Scientist: The target is a winged helix family transcriptional regulator from Erysipelotrichaceae, or possibly one domain of it: MMTNYPSKSRYVALEGAIVYDSQTQTIRTPKTIVALTPSERRIVRRLVENQGEVVSREQLMLDLWNTSEYIGEGTLTTHISRLRRKLKRQIGCGLIQTVKGKGYKLPKR

The starting binder is this nanobody: QVQLQESGGGLVQPGGSLRLSCAASGSTSSINLMGWYRQTPGNQRELVATILPNGSAEYADSLKGRFTISRENAENTVYLQMNSLKPEDTAIYYCKYFQRVTRTSTAEYWGQGTQVTVSS

Structure prediction before any mutation:
Amino acid sequence: MMTNYPSKSRYVALEGAIVYDSQTQTIRTPKTIVALTPSERRIVRRLVENQGEVVSREQLMLDLWNTSEYIGEGTLTTHISRLRRKLKRQIGCGLIQTVKGKGYKLPKR
Amino acid sequence: QVQLQESGGGLVQPGGSLRLSCAASGSTSSINLMGWYRQTPGNQRELVATILPNGSAEYADSLKGRFTISRENAENTVYLQMNSLKPEDTAIYYCKYFQRVTRTSTAEYWGQGTQVTVSS
């Protein structure tokens, strides 16, 4: 029972001094907080939950497009590309790796 | 359970066209993703294209422009229009149906495959 205790860590280490704040669903450095759109939050949450592992394109596509929520139009590739560029611009690192033909991941640090 | 019925494969000359179809029946869900994958002997299945119920489609980079995926939601049917076919497109083409079962679980189903052969 104690071994299934949810992570107590609010912050998940990503790369260098970059962290994910699970309480606010933001990506942070000591100097910058990156706010995420609803679709970006869904992508990042899934990737962080599976850090170090490939998340399939299919899983991410379903995460973005369920019938109970409207989050706009666009392809998964477009959402990932825009998010990666936003992160590179704001914190100097795109974070998300493409695994060609399979999906995307956040590497473990 | 979900059953998939594929059709439309066959033998075609280089430069020709084929249209594949796949109908899903049974315990289907409105929250689903349909698509096509292909496989040659000794290789892993590779993505060709996928499509969401709202028409949003994704393609393998090398195939965009020659192949078009579409779907008919009333019949839970996905189509793959394959134009300008080349010998390297020869493969078994598999329909995939991927659906949400609960908030945290999904199920995937594969068709039996349909052979596409492009030869002179």

Numbering runs sequentially along each chain, not by an antibody scheme. How does the nanobody sit?

Colleague: All the structures and outcomes here are computed, and none of these binders has been made or measured. The nanobody lies against a largely helical surface. Its Leu33, Leu52 and Phe98 together cover the target's Met61, Leu62 and Trp65, and its Ile31 touches target Asn66. Target Glu58 takes a hydrogen bond from framework Tyr37 and a salt bridge from Lys96 in CDR3. The binder's own Glu58 pairs with target Arg57, while its Arg100 pairs with target Asp63 but lies near the like-charged Arg46.

Scientist: What does Ile31→Leu/Asn32→Phe do in CDR1?

Colleague: It gives a poorer predicted binder. Binder Ile31 rests on target Asn66, and binder Asn32 only grazes target Leu62. The variant has no reliable placement, so there are no new contacts to explain the loss, and the start remains the incumbent.

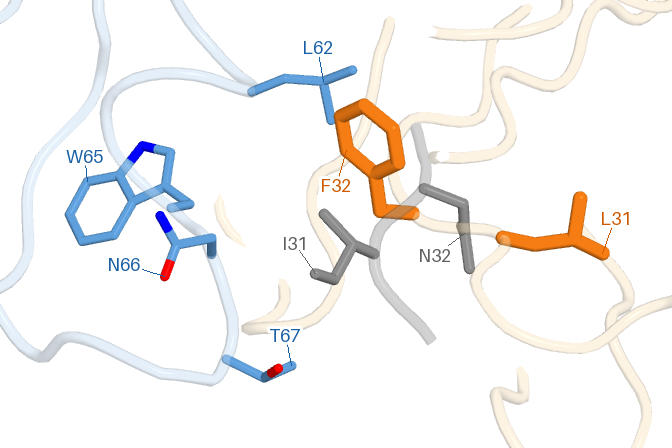
Ile31→Leu/Asn32→Phe is laid onto the earlier pose, with old side chains gray, new ones orange, and target Leu62, Trp65 and Asn66 blue. Throughout, dashed lines are the polar contacts of just the one model drawn; the description keeps to bonds found in a majority of the models.

Scientist: And Phe98→Met, in CDR3?

Colleague: The modelled interface improves, making this the incumbent. The ring lies against target Glu58, Gln59 and Leu62, whereas methionine touches only Glu58. Binder Thr104 and Thr106 gain hydrogen bonds to target Arg46 and Gln59, respectively, although binder Lys96 and Arg100 lose their salt bridges. Perhaps the flexible side chain lets the loop settle differently.

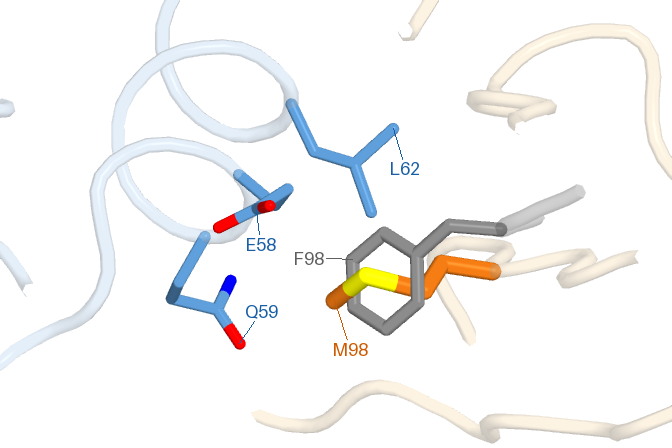
Phe98→Met is shown with target Glu58, Gln59 and Leu62.

Scientist: How does Thr50→Arg/Arg103→Lys fare?

Colleague: It is predicted to be neutral, so the incumbent stays. In CDR2, Thr50 hardly reaches target Glu58 and Met61. Arginine lies against both and forms a salt bridge with the glutamate, but also approaches the target's positive Arg57. In CDR3, Lys103 trades proximity to target Arg45 for a backbone hydrogen bond to target Arg46. Gains and costs may cancel.

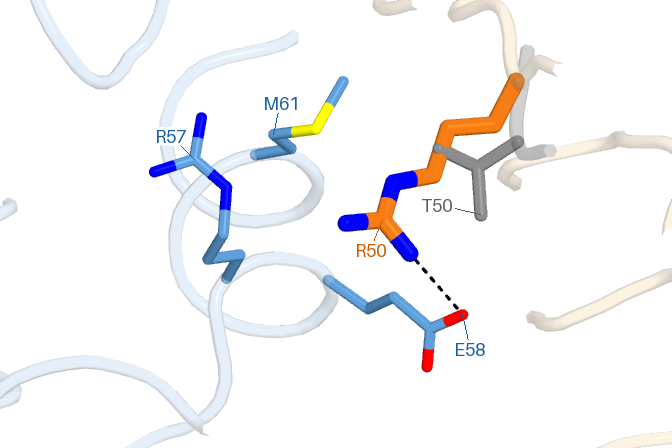
Thr50→Arg is shown with target Arg57, Glu58 and Met61.

Scientist: What about Leu52→Lys/Asn54→Tyr, in CDR2?

Colleague: That ranks far lower. Binder Leu52 sits on target Met61 and Trp65, and binder Asn54 also touches that tryptophan. The variant cannot be placed with confidence. Putting a charge on this hydrophobic patch is plausibly costly, though this trial alone cannot separate the mutations.

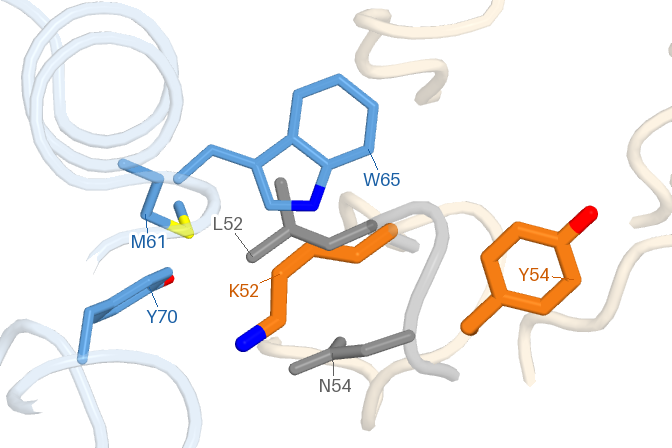
Leu52→Lys/Asn54→Tyr appears beside target Met61, Trp65 and Tyr70.

Scientist: And Asn54→Tyr alone?

Colleague: It ranks about level with the incumbent and is not kept. Tyrosine leans on target Trp65 just as asparagine does. That points to binder Lys52 as the likely trouble in the previous pair.

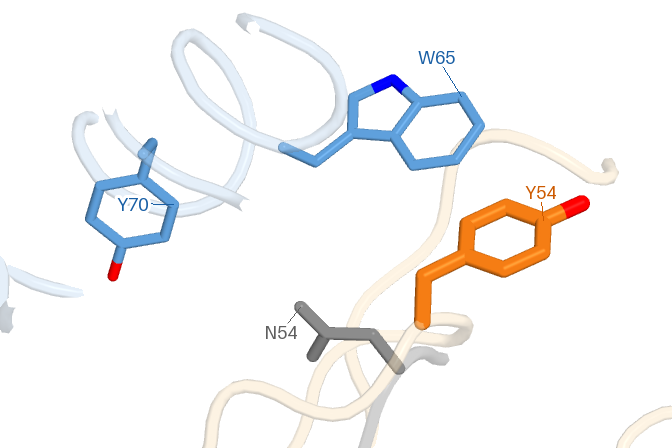
Asn54→Tyr appears beside target Trp65 and Tyr70.

Scientist: What happens next door, with Pro53→Tyr?

Colleague: The modelled interface deteriorates. Both residues touch target Trp65, so the contacts do not explain it. Proline restricts the backbone and may help hold CDR2 in shape.

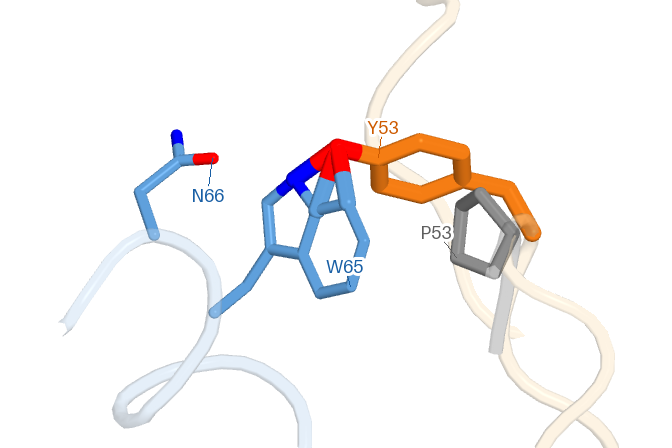
Pro53→Tyr is drawn with target Trp65 and Asn66.

Scientist: Back in CDR1, what does Ile31→Tyr/Leu33→Asp do?

Colleague: By the model, it is far less likely to bind. In the incumbent, Ile31 touches target Trp65 and Leu33 covers target Glu58 and Met61, but no dependable pose emerges for the variant. Aspartate would put a negative charge beside that glutamate and remove nonpolar packing, although the bulky tyrosine could also contribute.

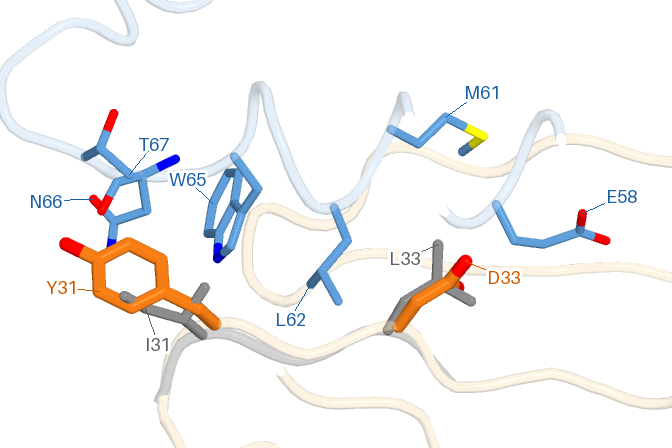
Ile31→Tyr/Leu33→Asp is laid onto the earlier pose, near target Glu58, Met61, Leu62 and Trp65.

Scientist: How about Ser56→Asn/Glu58→Asp, in the binder's CDR2?

Colleague: This is a better predicted binder and becomes the incumbent. Binder Ser56 has no consistent partner, whereas asparagine rests on target Tyr70 and hydrogen-bonds to the target backbone at Tyr70 and Gly72, a role that suits an amide. The shorter binder Asp58 keeps the salt bridge to target Arg57 and the contact with Met61. Binder Asn54 also gains a hydrogen bond to the backbone of target Trp65. These bonds may explain the gain, but neither mutation is tried alone.

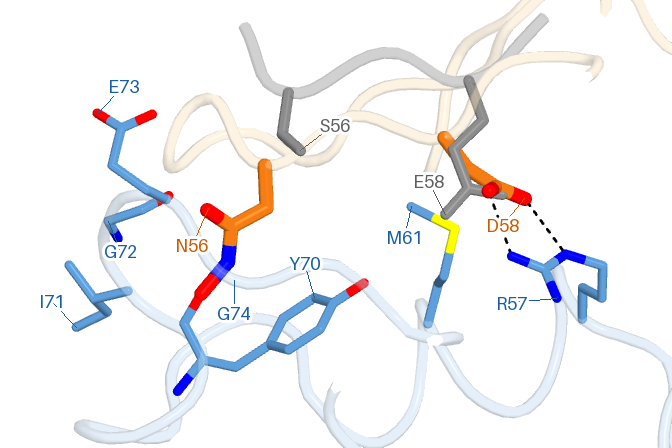
Ser56→Asn/Glu58→Asp is shown with target Arg57, Met61, Tyr70 and Gly72.

Scientist: What comes of Asn32→Phe/Asn56→Phe?

Colleague: The pair is predicted to be strongly deleterious, and its placement is uncertain. Phenylalanine at binder position 56 cannot make the amide's hydrogen bonds to the target backbone. However, binder Phe32 also appears in the unfavorable first trial, so either ring could be responsible.

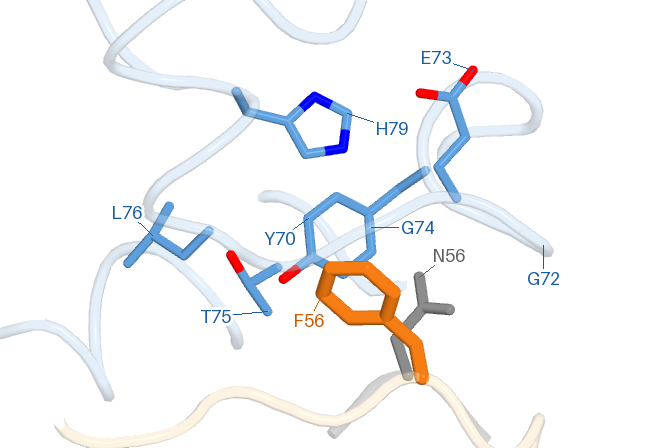
Asn56→Phe is shown with target Tyr70, Gly72 and nearby residues.

Scientist: And Leu52→Arg/Arg100→His?

Colleague: It is a much poorer predicted binder, with no trustworthy pose. The incumbent's Leu52 nestles among target Met61, Trp65 and Tyr70, and its Arg100 pairs with target Asp63. As with lysine, a charge at binder position 52 probably suits that patch badly, though replacing Arg100 may add to the cost.

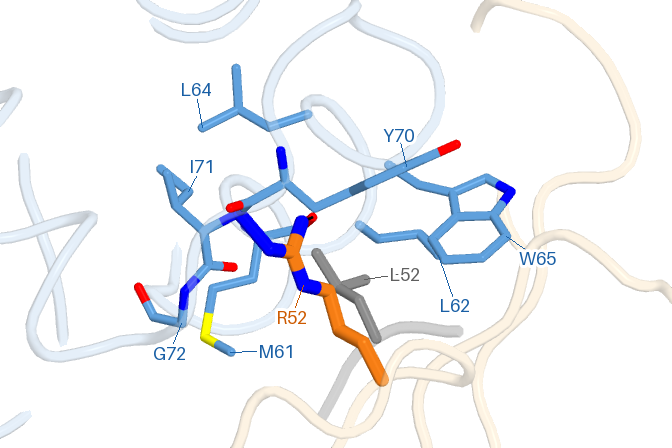
Leu52→Arg is drawn with target Met61, Leu62, Trp65 and Tyr70.

Scientist: How does Thr50→Arg/Arg103→Gln compare?

Colleague: It ranks lower. Binder Arg50 again pairs with target Glu58 while approaching target Arg57. In this incumbent, Arg103 lies along target Arg45 and forms a salt bridge with target Glu49; glutamine keeps only the backbone hydrogen bond to target Arg46. Since the earlier pair with lysine is neutral, positive charge here may matter, although the two trials start from different designs.

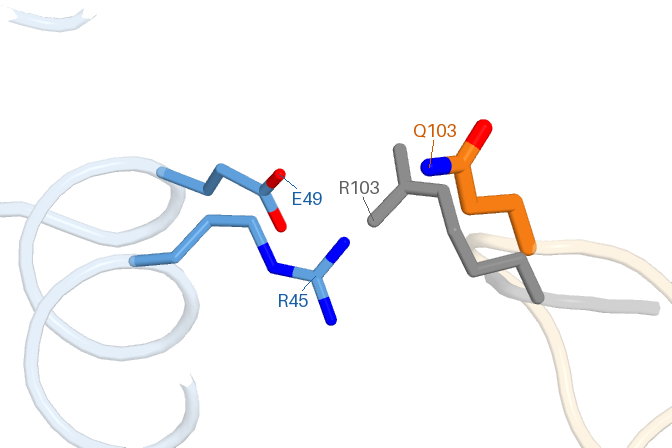
Arg103→Gln appears beside target Arg45 and Glu49.

Scientist: What about Met98→Gln/Arg103→Tyr?

Colleague: The model makes binding less likely. Binder Met98 by now touches target Glu58, Gln59 and Leu62, while the more polar glutamine retains only Leu62. Binder Tyr103 lies against target Arg45, Arg46 and Glu49 and makes hydrogen bonds there, but cannot form the salt bridge. Either loss might outweigh the added contacts.

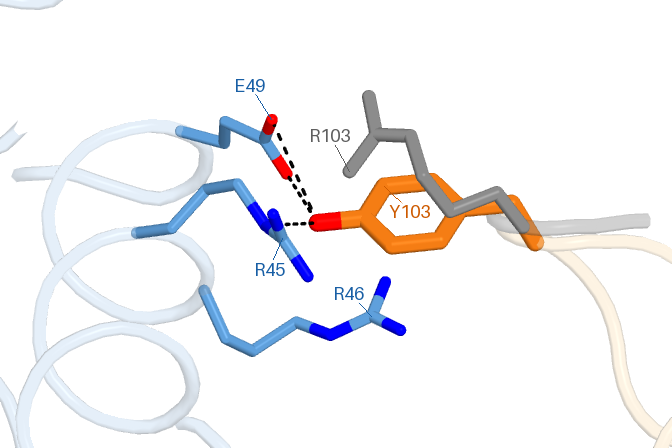
Arg103→Tyr appears beside target Arg45, Arg46 and Glu49.

Scientist: What does the charge reversal Arg100→Asp do?

Colleague: It is predicted to be deleterious. It removes a positive charge near target Arg46, but also the salt bridge to target Asp63, and leaves a carboxylate against the target's nonpolar Leu62. Binder Arg103 loses its backbone hydrogen bond too. Those costs seem to exceed any relief from repulsion.

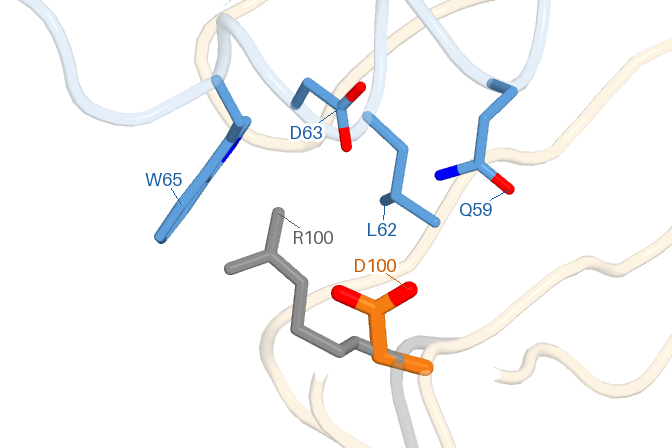
Arg100→Asp is shown with target Gln59, Leu62, Asp63 and Trp65.

Scientist: And Leu33→Ile/Ala57→His?

Colleague: That ranks higher and is carried forward as the incumbent. Binder Ile33 keeps leucine's contacts with target Glu58 and Met61 and adds Leu62. Binder Tyr37 and Thr50 gain packing against target Glu58, and binder Leu52 reaches target Leu62, though binder Met98 loses some contacts. In CDR2, His57 only brushes the target, much as alanine does. A snugger fit around the beta-branched isoleucine is plausible, but histidine's share is unknown.

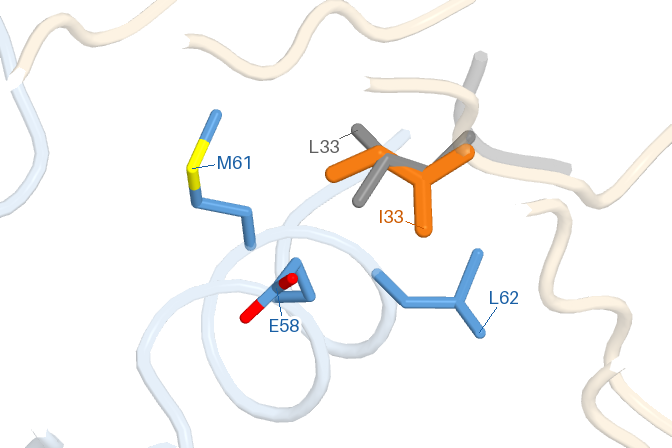
Leu33→Ile is shown with target Glu58, Met61 and Leu62.

Scientist: What happens with Ser30→Ile/Ile33→Leu?

Colleague: The modelled interface deteriorates. Binder Ile30 reaches target Trp65, where serine has no lasting contact, but binder positions 33 and 52 both let go of target Leu62. This fits a preference for isoleucine at 33 without isolating it.

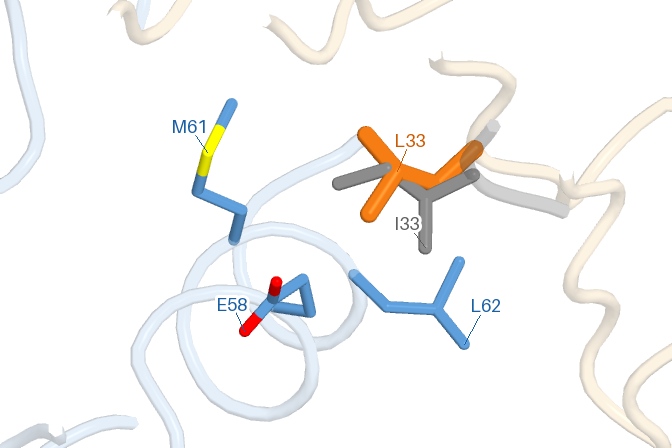
Ile33→Leu is drawn with target Glu58, Met61 and Leu62.

Scientist: How does Asp58→Ser/Arg103→Leu fare?

Colleague: It is far less likely to bind, by the model. Binder Ser58 offers target Arg57 a hydrogen bond in place of a salt bridge and no longer touches Met61. Binder Leu103 merely skims target Arg45, giving up Glu49 and Arg46. Removing charge pairs from both loops probably accounts for much of the drop.

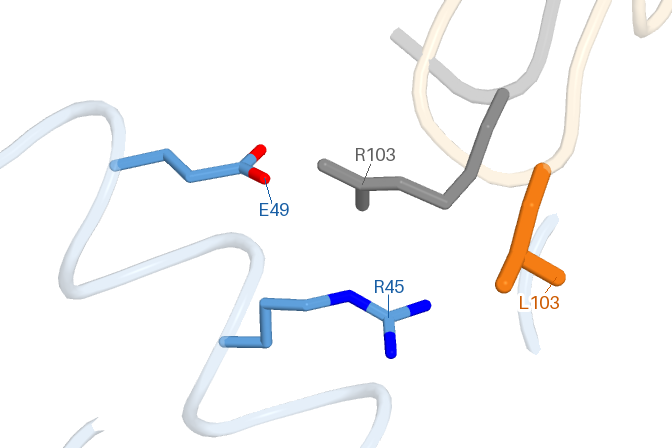
Arg103→Leu is drawn with target Arg45 and Glu49.

Scientist: And Ile33→Tyr/Gln99→Tyr?

Colleague: The result is a much poorer predicted binder. Binder Tyr33 keeps target Glu58 and Leu62 but loses Met61, and binder Leu52 comes away from target Leu62 and Tyr70. Position 99 in CDR3 scarcely meets target Leu62 with either side chain. The ring at 33 may be too large, although an effect from 99 cannot be excluded.

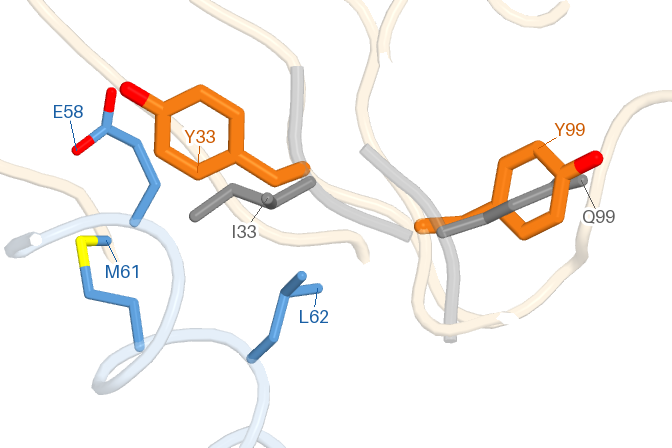
Ile33→Tyr/Gln99→Tyr appears beside target Glu58, Met61 and Leu62.

Scientist: Which design is best overall?

Colleague: The one carrying Leu33→Ile/Ser56→Asn/Ala57→His/Glu58→Asp/Phe98→Met ranks far above the start, and its interface is predicted with moderate confidence. Its sequence is: QVQLQESGGGLVQPGGSLRLSCAASGSTSSINIMGWYRQTPGNQRELVATILPNGNHDYADSLKGRFTISRENAENTVYLQMNSLKPEDTAIYYCKYMQRVTRTSTAEYWGQGTQVTVSS

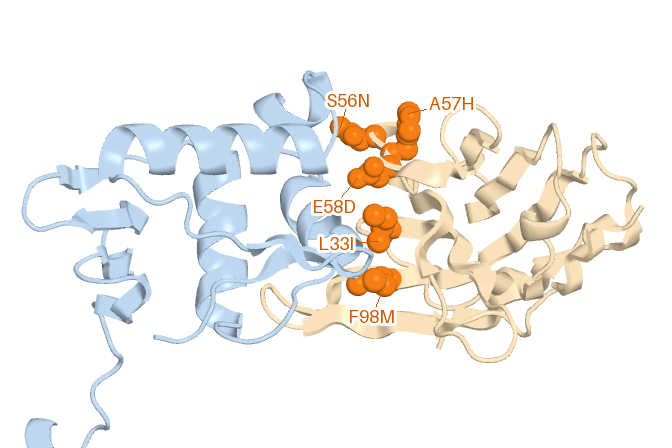
The whole final complex has the target pale blue, the binder pale orange, and side chains that differ from the start as orange spheres.

Scientist: So what does this target want from a binder?

Colleague: The predictions favor medium-sized aliphatic side chains at the center, with binder Ile33 and Leu52 together covering target Met61, Leu62, Trp65 and Tyr70. Beside them, target Glu58 is held by binder Tyr37 and Lys96, and methionine is preferred to phenylalanine at binder position 98.

Around that center, they favor matched polar partners: binder Asn56 against the target backbone at Tyr70, an acid at binder position 58 for target Arg57, and a positive side chain at 103 for target Glu49. Binder position 54 tolerates tyrosine in the design where it is tried alone.

They disfavor Pro53→Tyr and Arg100→Asp, each on its own. With less certainty, because the mutations come in pairs, they also argue against charges at binder positions 33 and 52, aromatic rings at 32, 33 and 56, and giving up the salt bridges that flank the hydrophobic patch.